Side-chain swaps in a nanobody against a DUF302 domain-containing protein

The target is a DUF302 domain-containing protein.

Target sequence: MEALDLLKRFDDLIKSIEIIEYNEEERVSKLKIRVLLFDNSILWVREVKIREKLIAYSYYWLRSNGKIIIGWDNAPHHREISTFPHHKHVGKNIEPSHETNLEDVLEFIHSFYFE

Starting nanobody: QVQLVESGGGLVQPGGSLRLSCVASGFTLSSSGGNSMGWFRQAPGKEREGLSRIFLNRYGVTSYSDSVKGRFTISRDNAKNTVYLQMNSLKPEDTAVYYCARGSVLADEPDEFDYWGQGTQVTVSS

Predicted starting complex, target first:
């Protein structure tokens, strides 16, 4: 599973990983992981792939109380954003974001703590 | 010790522009992992309002409240250790004292930011 291999590369960030859902049937895979970070913040990882192509993603970096730090996703709810359907939530605000993957998110978070 | 000093406020007519500066000392913007900077404002009789945020990692993700999105731009100059707020299309409703602040990546509400500047007055008057 590519997501777990990526998470291993960032083990200096991670206290624990909990796989909530992993289904791989025929050409569709669905993944939902909760990642507890060393500062007790949480990274929720959700991916849906069809024929190995990532079609839906949601990466939400949350405080321990559940409030959003930054959430990246491509749910098609924000047509006004120049990068539709890709966008990010920064706290309560919706901002443009290019297509994003789990590695990009992990590098973003890692750079806060180790750069 | 961390210090933040705002400047660039003043009187401007509606539709005008101002650029605010927030000079930081006691830390470096480019190497302050785990921190963000924000611009806030407080009008008389109102609560302090968050306007814009910049995360101080190399990616520099920014965000804007709806009241200023499209009109205000946050940026930084790491060489000058300074964060800016470019304010365009100013309205009388933008009249307030403007503050810069630093908080951890976990800070969101004003009371969660731990370092504040003294503020700079912006007055938009016809």
């Amino acid at each position: 599973m590519e997501a777990l291999d990526l998470l291993k590369r960032f083990d200096d960030l991670i206290k624990s990983i909990e796989i909530i859902e992993y289904n791989e049937e025929e050409r569709v895979s669905k993944l939902k992981i909760r990642v507890l970070l060393f500062d007790n913040s949480i990274l929720w990882v959700r991916e849906v792939k069809i024929r190995e192509k990532l079609i839906a993603y949601s990466y939400y970096w949350l405080r321990s109380n559940g409030k959003i730090i930054i959430g990246w996703d491509n749910a098609p709810h924000h047509r006004e954003i120049s990068t539709f359907p890709h966008h990010k939530h920064v706290g309560k605000n919706i901002e443009p974001s290019h297509e994003t993957n789990l590695e990009d998110v992990l590098e973003f978070i890692h750079s806060f703590y180790f750069e | 010790q961390v210090q933040l000093v705002e400047s660039g406020g003043g009187l401007v007519q509606p539709g005008g522009s101002l650029r605010l500066s927030c000079v930081a000392s006691g830390f470096t913007l480019s190497s302050s992992g785990g921190n963000s900077m924000g611009w806030f404002r407080q009008a008389p009789g109102k609560e302090r309002e968050g306007l814009s945020r910049i995360f101080l990692n190399r990616y520099g993700v920014t965000s804007y409240s709806d009241s200023v999105k499209g009109r205000f731009t946050i940026s930084r100059d790491n060489a000058k250790n300074t964060v800016y707020l470019q304010m365009n299309s100013l309205k009388p409703e933008d009249t307030a004292v403007y503050y810069c602040a630093r908080g951890s990546v976990l800070a969101d509400e004003p009371d969660e930011f731990d370092y504040w500047g003294q503020g700079t007055q912006v007055t938009v008057s016809s």

All the structures and binding outcomes here come from computation, and none has been measured.

The first mutant is R58N, in CDR2 of the binder (numbering runs sequentially along each chain). Arg58 lies against the target's Glu115 and forms a salt bridge with it. The predicted interaction between the target and the R58N variant suffers badly, and no reliable pose emerges. Asparagine is short and neutral, so the likely cause is the loss of that charge pair. The starting design remains the baseline.

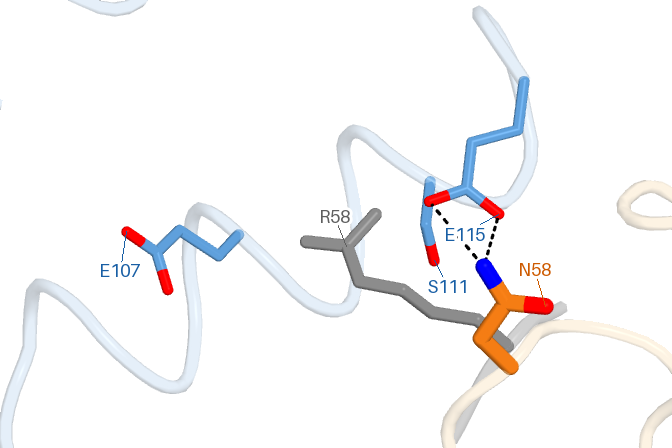
R58N, with the old side chain in gray, the new one in orange, and target residues Glu107, Ser111 and Glu115 in blue. The close-ups each come from a single predicted structure, whose polar contacts are dashed; the text goes by what most predictions agree on, which may be fewer bonds.

V61I enlarges a CDR2 valine that rests on the target's Lys88 and Phe108. Introduced into the binder, it gives a predicted affinity that is roughly conserved. Isoleucine touches the same residues, while the binder's Ala107 loses a backbone hydrogen bond to target Arg63. The extra carbon seems to find nothing useful to do, and Val61 stays.

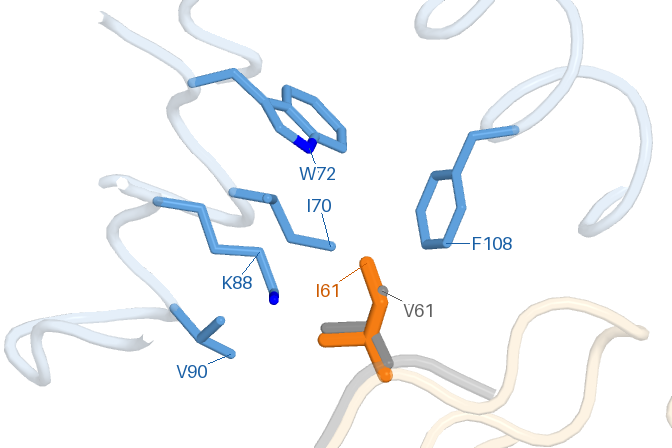
V61I among target residues Ile70, Lys88, Val90 and Phe108.

The next mutant pairs R58E with L106V. Arg58 is the partner of target Glu115, while Leu106, in CDR3, contacts target Ile69 and hydrogen-bonds through its backbone to target Arg63. Adding these swaps should make binding much weaker. The binder can no longer be placed with any certainty, and both are dropped. A glutamate facing Glu115 would be repelled, which fits the R58N result, though the shorter side chain at 106 may share the blame.

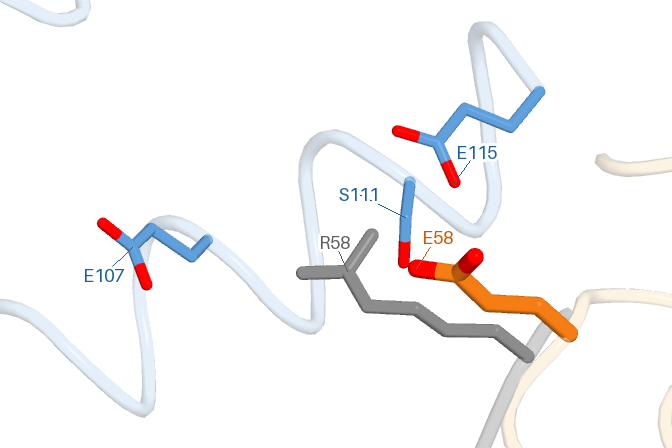
R58E with target residues Glu107, Ser111 and Glu115.

V105I lengthens a CDR3 valine that sits against the target's Trp61 and Phe112. With this swap, predicted binding improves. Ile105 meets the same aromatic rings and probably fills the space beside them more completely. Elsewhere, the binder's Val61 picks up target Val90, while its Phe55 slips off target Phe112, and its Gly34 and Asn57 lose hydrogen bonds to the target's backbone. Despite those losses, V105I becomes the baseline.

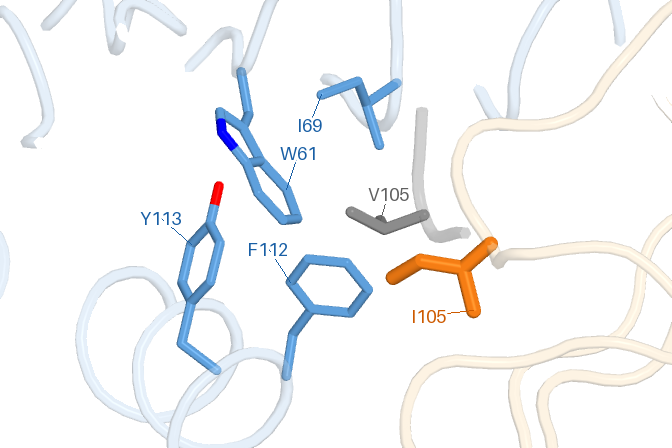
V105I beside target residues Trp61, Ile69, Phe112 and Tyr113.

Next door, L106F replaces a leucine that now touches the target's Ile69 and Phe112 and still makes its backbone hydrogen bond to Arg63. The modelled interaction between the target and this variant benefits. Phe106 keeps the hydrogen bond and the Ile69 contact, and leans on Arg63 in place of Phe112. An aromatic ring offers a broad surface to an arginine, which may explain the gain. The binder's Asn57 also gains a hydrogen bond to target Ser111 and its Tyr59 reaches target Glu107, while its Phe55 leaves target Phe108. L106F is carried forward.

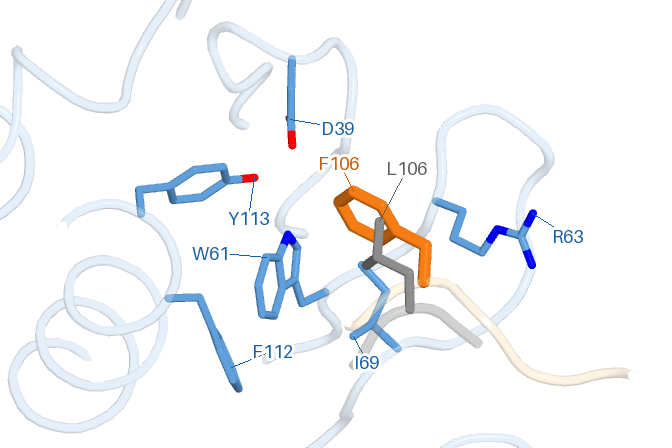
L106F with target residues Trp61, Arg63, Ile69 and Phe112.

Back in CDR2, Y59M removes a tyrosine that lies across Glu107, Phe108 and Ser111 on a target helix. Adding Y59M to the binder should make binding far weaker. Methionine still reaches Glu107 and Phe108 but misses Ser111, and a new contact between the binder's Asn57 and target Phe108 does not compensate. A thin, flexible chain presumably covers the helix less well than a rigid ring, so Tyr59 is retained.

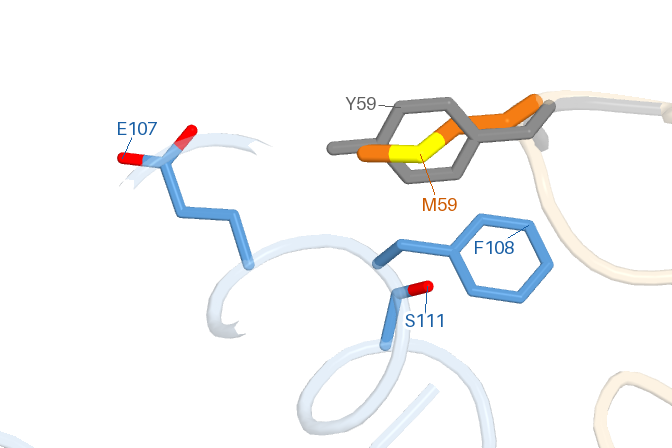
Y59M against target residues Glu107, Phe108 and Ser111.

V61R puts a charge where the binder's valine meets target Lys88 and Phe108. Here predicted binding suffers severely, with no dependable pose to inspect. Isoleucine is tolerated at this position, so the trouble is plausibly arginine's much greater length and a positive charge brought close to Lys88. The baseline is unchanged.

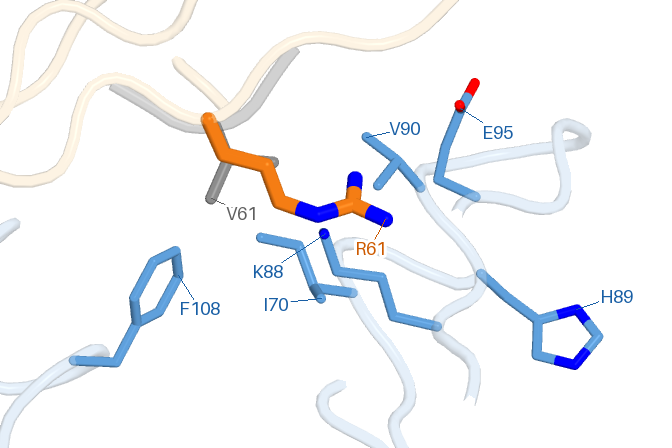
V61R laid onto the baseline pose, with target residues Lys88, Val90, Glu95 and Phe108.

F55R changes a CDR2 phenylalanine that nestles against the target's Val90 and Phe112. The computed interaction with the target suffers heavily, and the complex has no well-defined arrangement. Burying a charge among hydrophobic side chains is costly, which is the likely explanation. The swap is discarded.

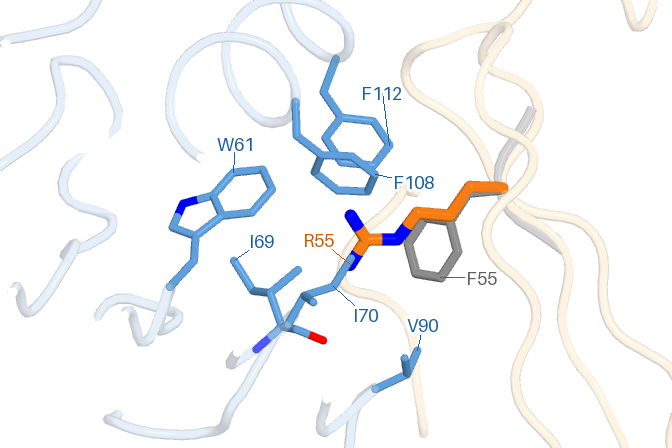
F55R laid onto the baseline pose, with target residues Ile70, Val90, Phe108 and Phe112.

F55L offers a leucine in place of the same ring, next to target Val90 and Phe112. Introduced into the binder, it gives a predicted affinity that is badly compromised, again without a trustworthy pose. Hydrophobic character alone is apparently not enough, and the site seems to need the size and flat shape of the ring. Phe55 stays.

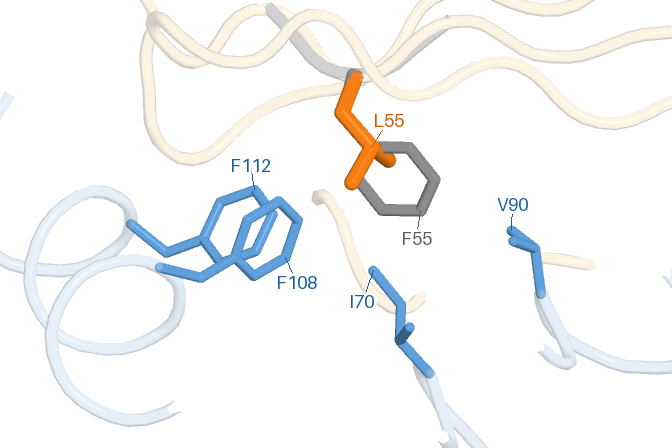
F55L laid onto the baseline pose, with target residues Ile70, Val90, Phe108 and Phe112.

V61L comes together with F106L. The binder's Val61 touches target Lys88 and Phe108, and its Phe106 touches target Arg63 and Ile69. Adding the pair should make binding much weaker. No convincing complex forms, and neither swap is kept. Returning to Leu106 gives up an earlier gain, but this mutant differs from the well-placed V105I design only by Leu61, which points to that swap. Position 61 may need a side chain branched at the beta carbon, as valine and isoleucine are.

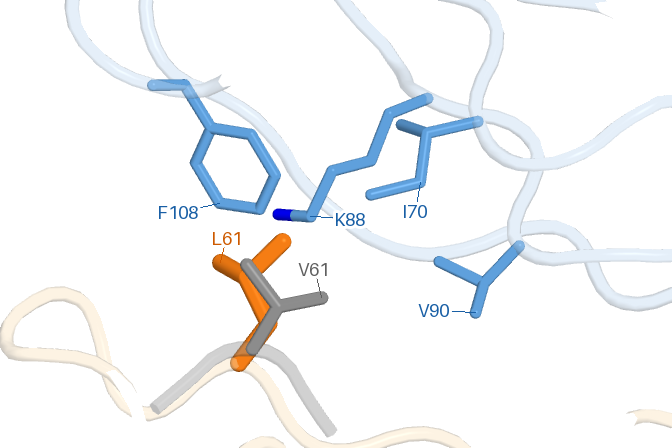
V61L among target residues Ile70, Lys88, Val90 and Phe108.

I105W puts tryptophan where the binder's isoleucine meets target Trp61 and Phe112. With this swap, expected binding suffers greatly, and the binder's position becomes uncertain. The space that accepts the small step from valine to isoleucine probably cannot hold an indole ring. The baseline keeps Ile105.

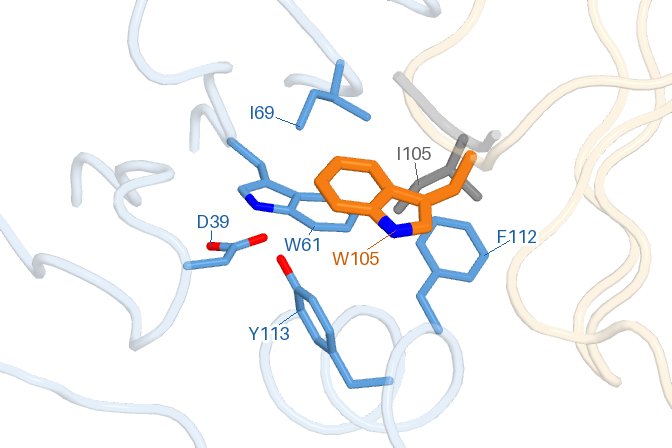
I105W with target residues Trp61, Ile69, Phe112 and Tyr113.

N57M and Y59V alter CDR2 together. Asn57 hydrogen-bonds to target Ser111 and touches Phe112, while Tyr59 covers Glu107, Phe108 and Ser111 on the same helix. The predicted interaction between the target and this variant suffers sharply, leaving no clear pose. Methionine is a poor substitute in a hydrogen bond, and valine lacks the reach of tyrosine. Either could be responsible, although Y59M already suggests that losing the ring is expensive. Both are set aside.

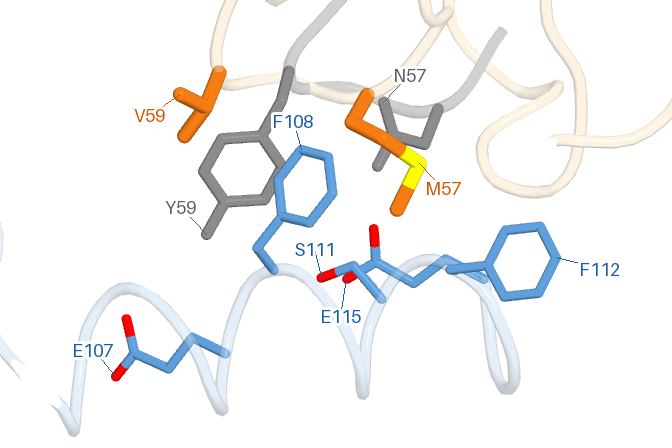
N57M and Y59V with target residues Glu107, Phe108, Ser111 and Phe112.

G33K in CDR1 is combined with D108Q in CDR3. Gly33 only grazes the target's Phe112 and Glu115, and Asp108 scarcely reaches its Lys92. Introduced into the binder, the pair gives a predicted affinity that is improved. Lys33 now rests against target Glu115, where its positive charge should be welcome, although no salt bridge is seen. Gln108 hydrogen-bonds to the backbone of target Ile68. Each turns a marginal position into a definite contact, so the credit cannot be assigned to either alone. Both join the baseline.

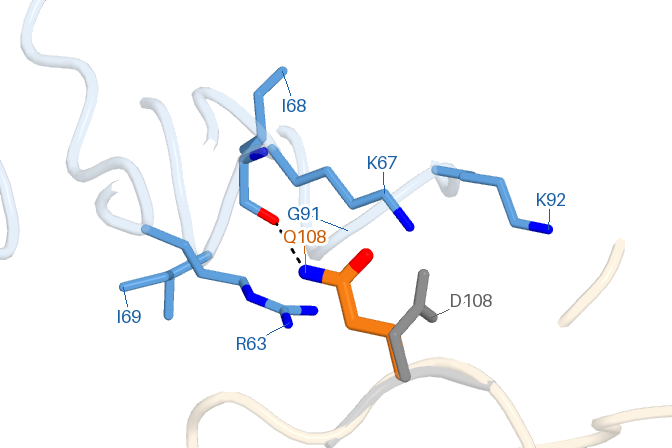
D108Q with target residues Arg63, Lys67, Ile68 and Lys92.

The next mutant carries K33R and F55Y. The binder's Lys33 lies on target Glu115, and its Phe55 now contacts target Ile70, Val90 and Phe112. Adding these swaps should make binding weaker. Arg33 keeps the Glu115 contact, hydrogen-bonds to that residue's backbone and reaches Phe112, whereas Tyr55 holds Val90 and Phe112 but loses Ile70. A hydroxyl sitting poorly in a hydrophobic site would fit the other results at 55, but the swaps are not tested separately. Neither is adopted.

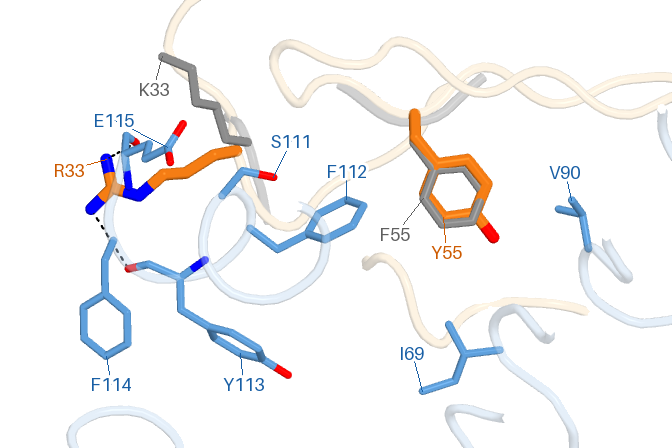
K33R and F55Y with target residues Val90, Ser111, Phe112 and Glu115.

N57Y is paired with I105V. The binder's Asn57 bonds to target Ser111 and touches Phe112, and its Ile105 sits on target Trp61 and Phe112. For this pair, predicted binding suffers badly, and no settled pose is found. Valine at 105 is less favorable but supports a complex in the starting design, so suspicion falls mainly on the bulky tyrosine replacing a small hydrogen-bonding residue. The baseline stands.

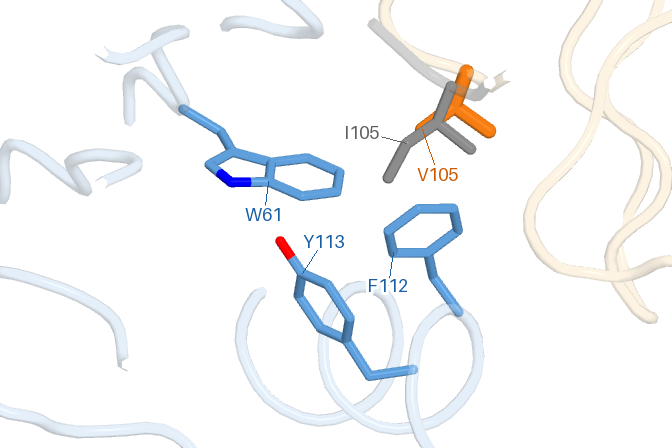
I105V beside target residues Trp61, Phe112 and Tyr113.

Y59F and T62Q are both in CDR2. Tyr59 spans the target's Glu107, Phe108 and Ser111, while Thr62 just brushes its Val90 and Glu95. The modelled interaction between the target and this variant is essentially unaffected. Phe59 covers the same helix residues, and Gln62 remains peripheral. The binder's Phe55 trades target Ile70 for Phe108, and its Val61 picks up Ile70. It appears that the ring at 59 matters more than the hydroxyl. With no clear gain, neither swap is carried forward.

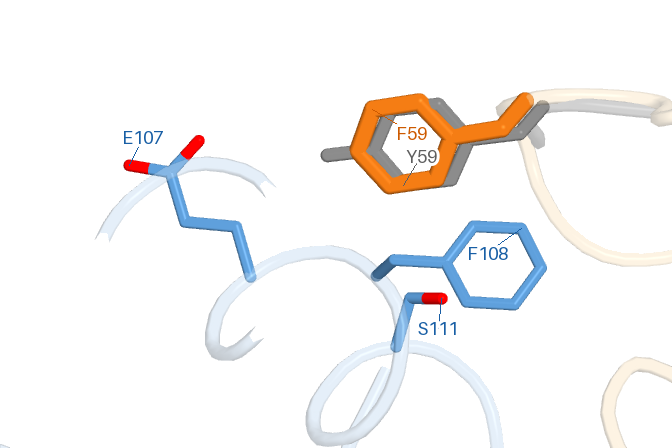
Y59F against target residues Glu107, Phe108 and Ser111.

The best design overall carries G33K, V105I, L106F and D108Q. It is predicted to bind far better than the starting nanobody, and its interface is modelled with confidence.

Final nanobody: QVQLVESGGGLVQPGGSLRLSCVASGFTLSSSKGNSMGWFRQAPGKEREGLSRIFLNRYGVTSYSDSVKGRFTISRDNAKNTVYLQMNSLKPEDTAVYYCARGSIFAQEPDEFDYWGQGTQVTVSS

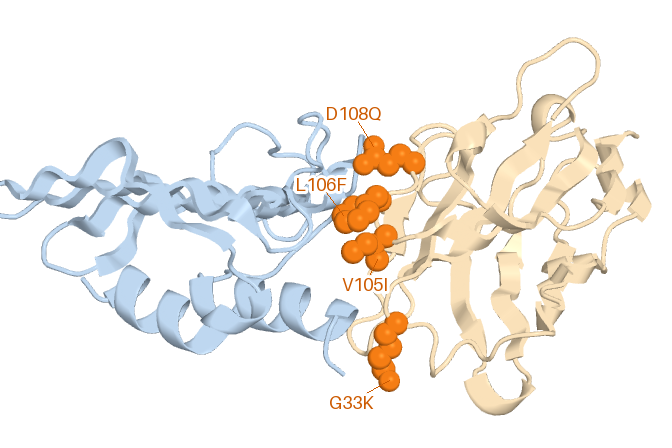
The whole final complex, with the target in pale blue, the binder in pale orange, and the side chains changed by G33K, V105I, L106F and D108Q as orange spheres.

The predictions favor a binder that closely fits the hydrophobic surface formed by the target's Trp61, Ile69, Ile70, Val90, Phe108 and Phe112. In CDR2 that means phenylalanine at 55, valine or isoleucine at 61, and tyrosine or phenylalanine at 59 to cover the helix. Asn57 is probably worth keeping for its hydrogen bond to target Ser111, though it is only ever changed alongside another residue. In CDR3, isoleucine is preferred at 105 and phenylalanine at 106.

Around that core, the predictions favor complementary polar groups. The binder's Arg58 should stay paired with target Glu115, and its Lys33 and Gln108 help when introduced together. The modelled interface also includes salt bridges from binder Lys69, Glu109 and Glu112 to target Glu95, Lys92 and Arg63, respectively, and framework contacts from Ser63 and Tyr64 to target Glu95, none of them tested by a swap. The changes to avoid in the binder are removing the positive charge at 58, giving up the ring at 55 or 59, placing arginine or leucine at 61, and crowding 105 with tryptophan.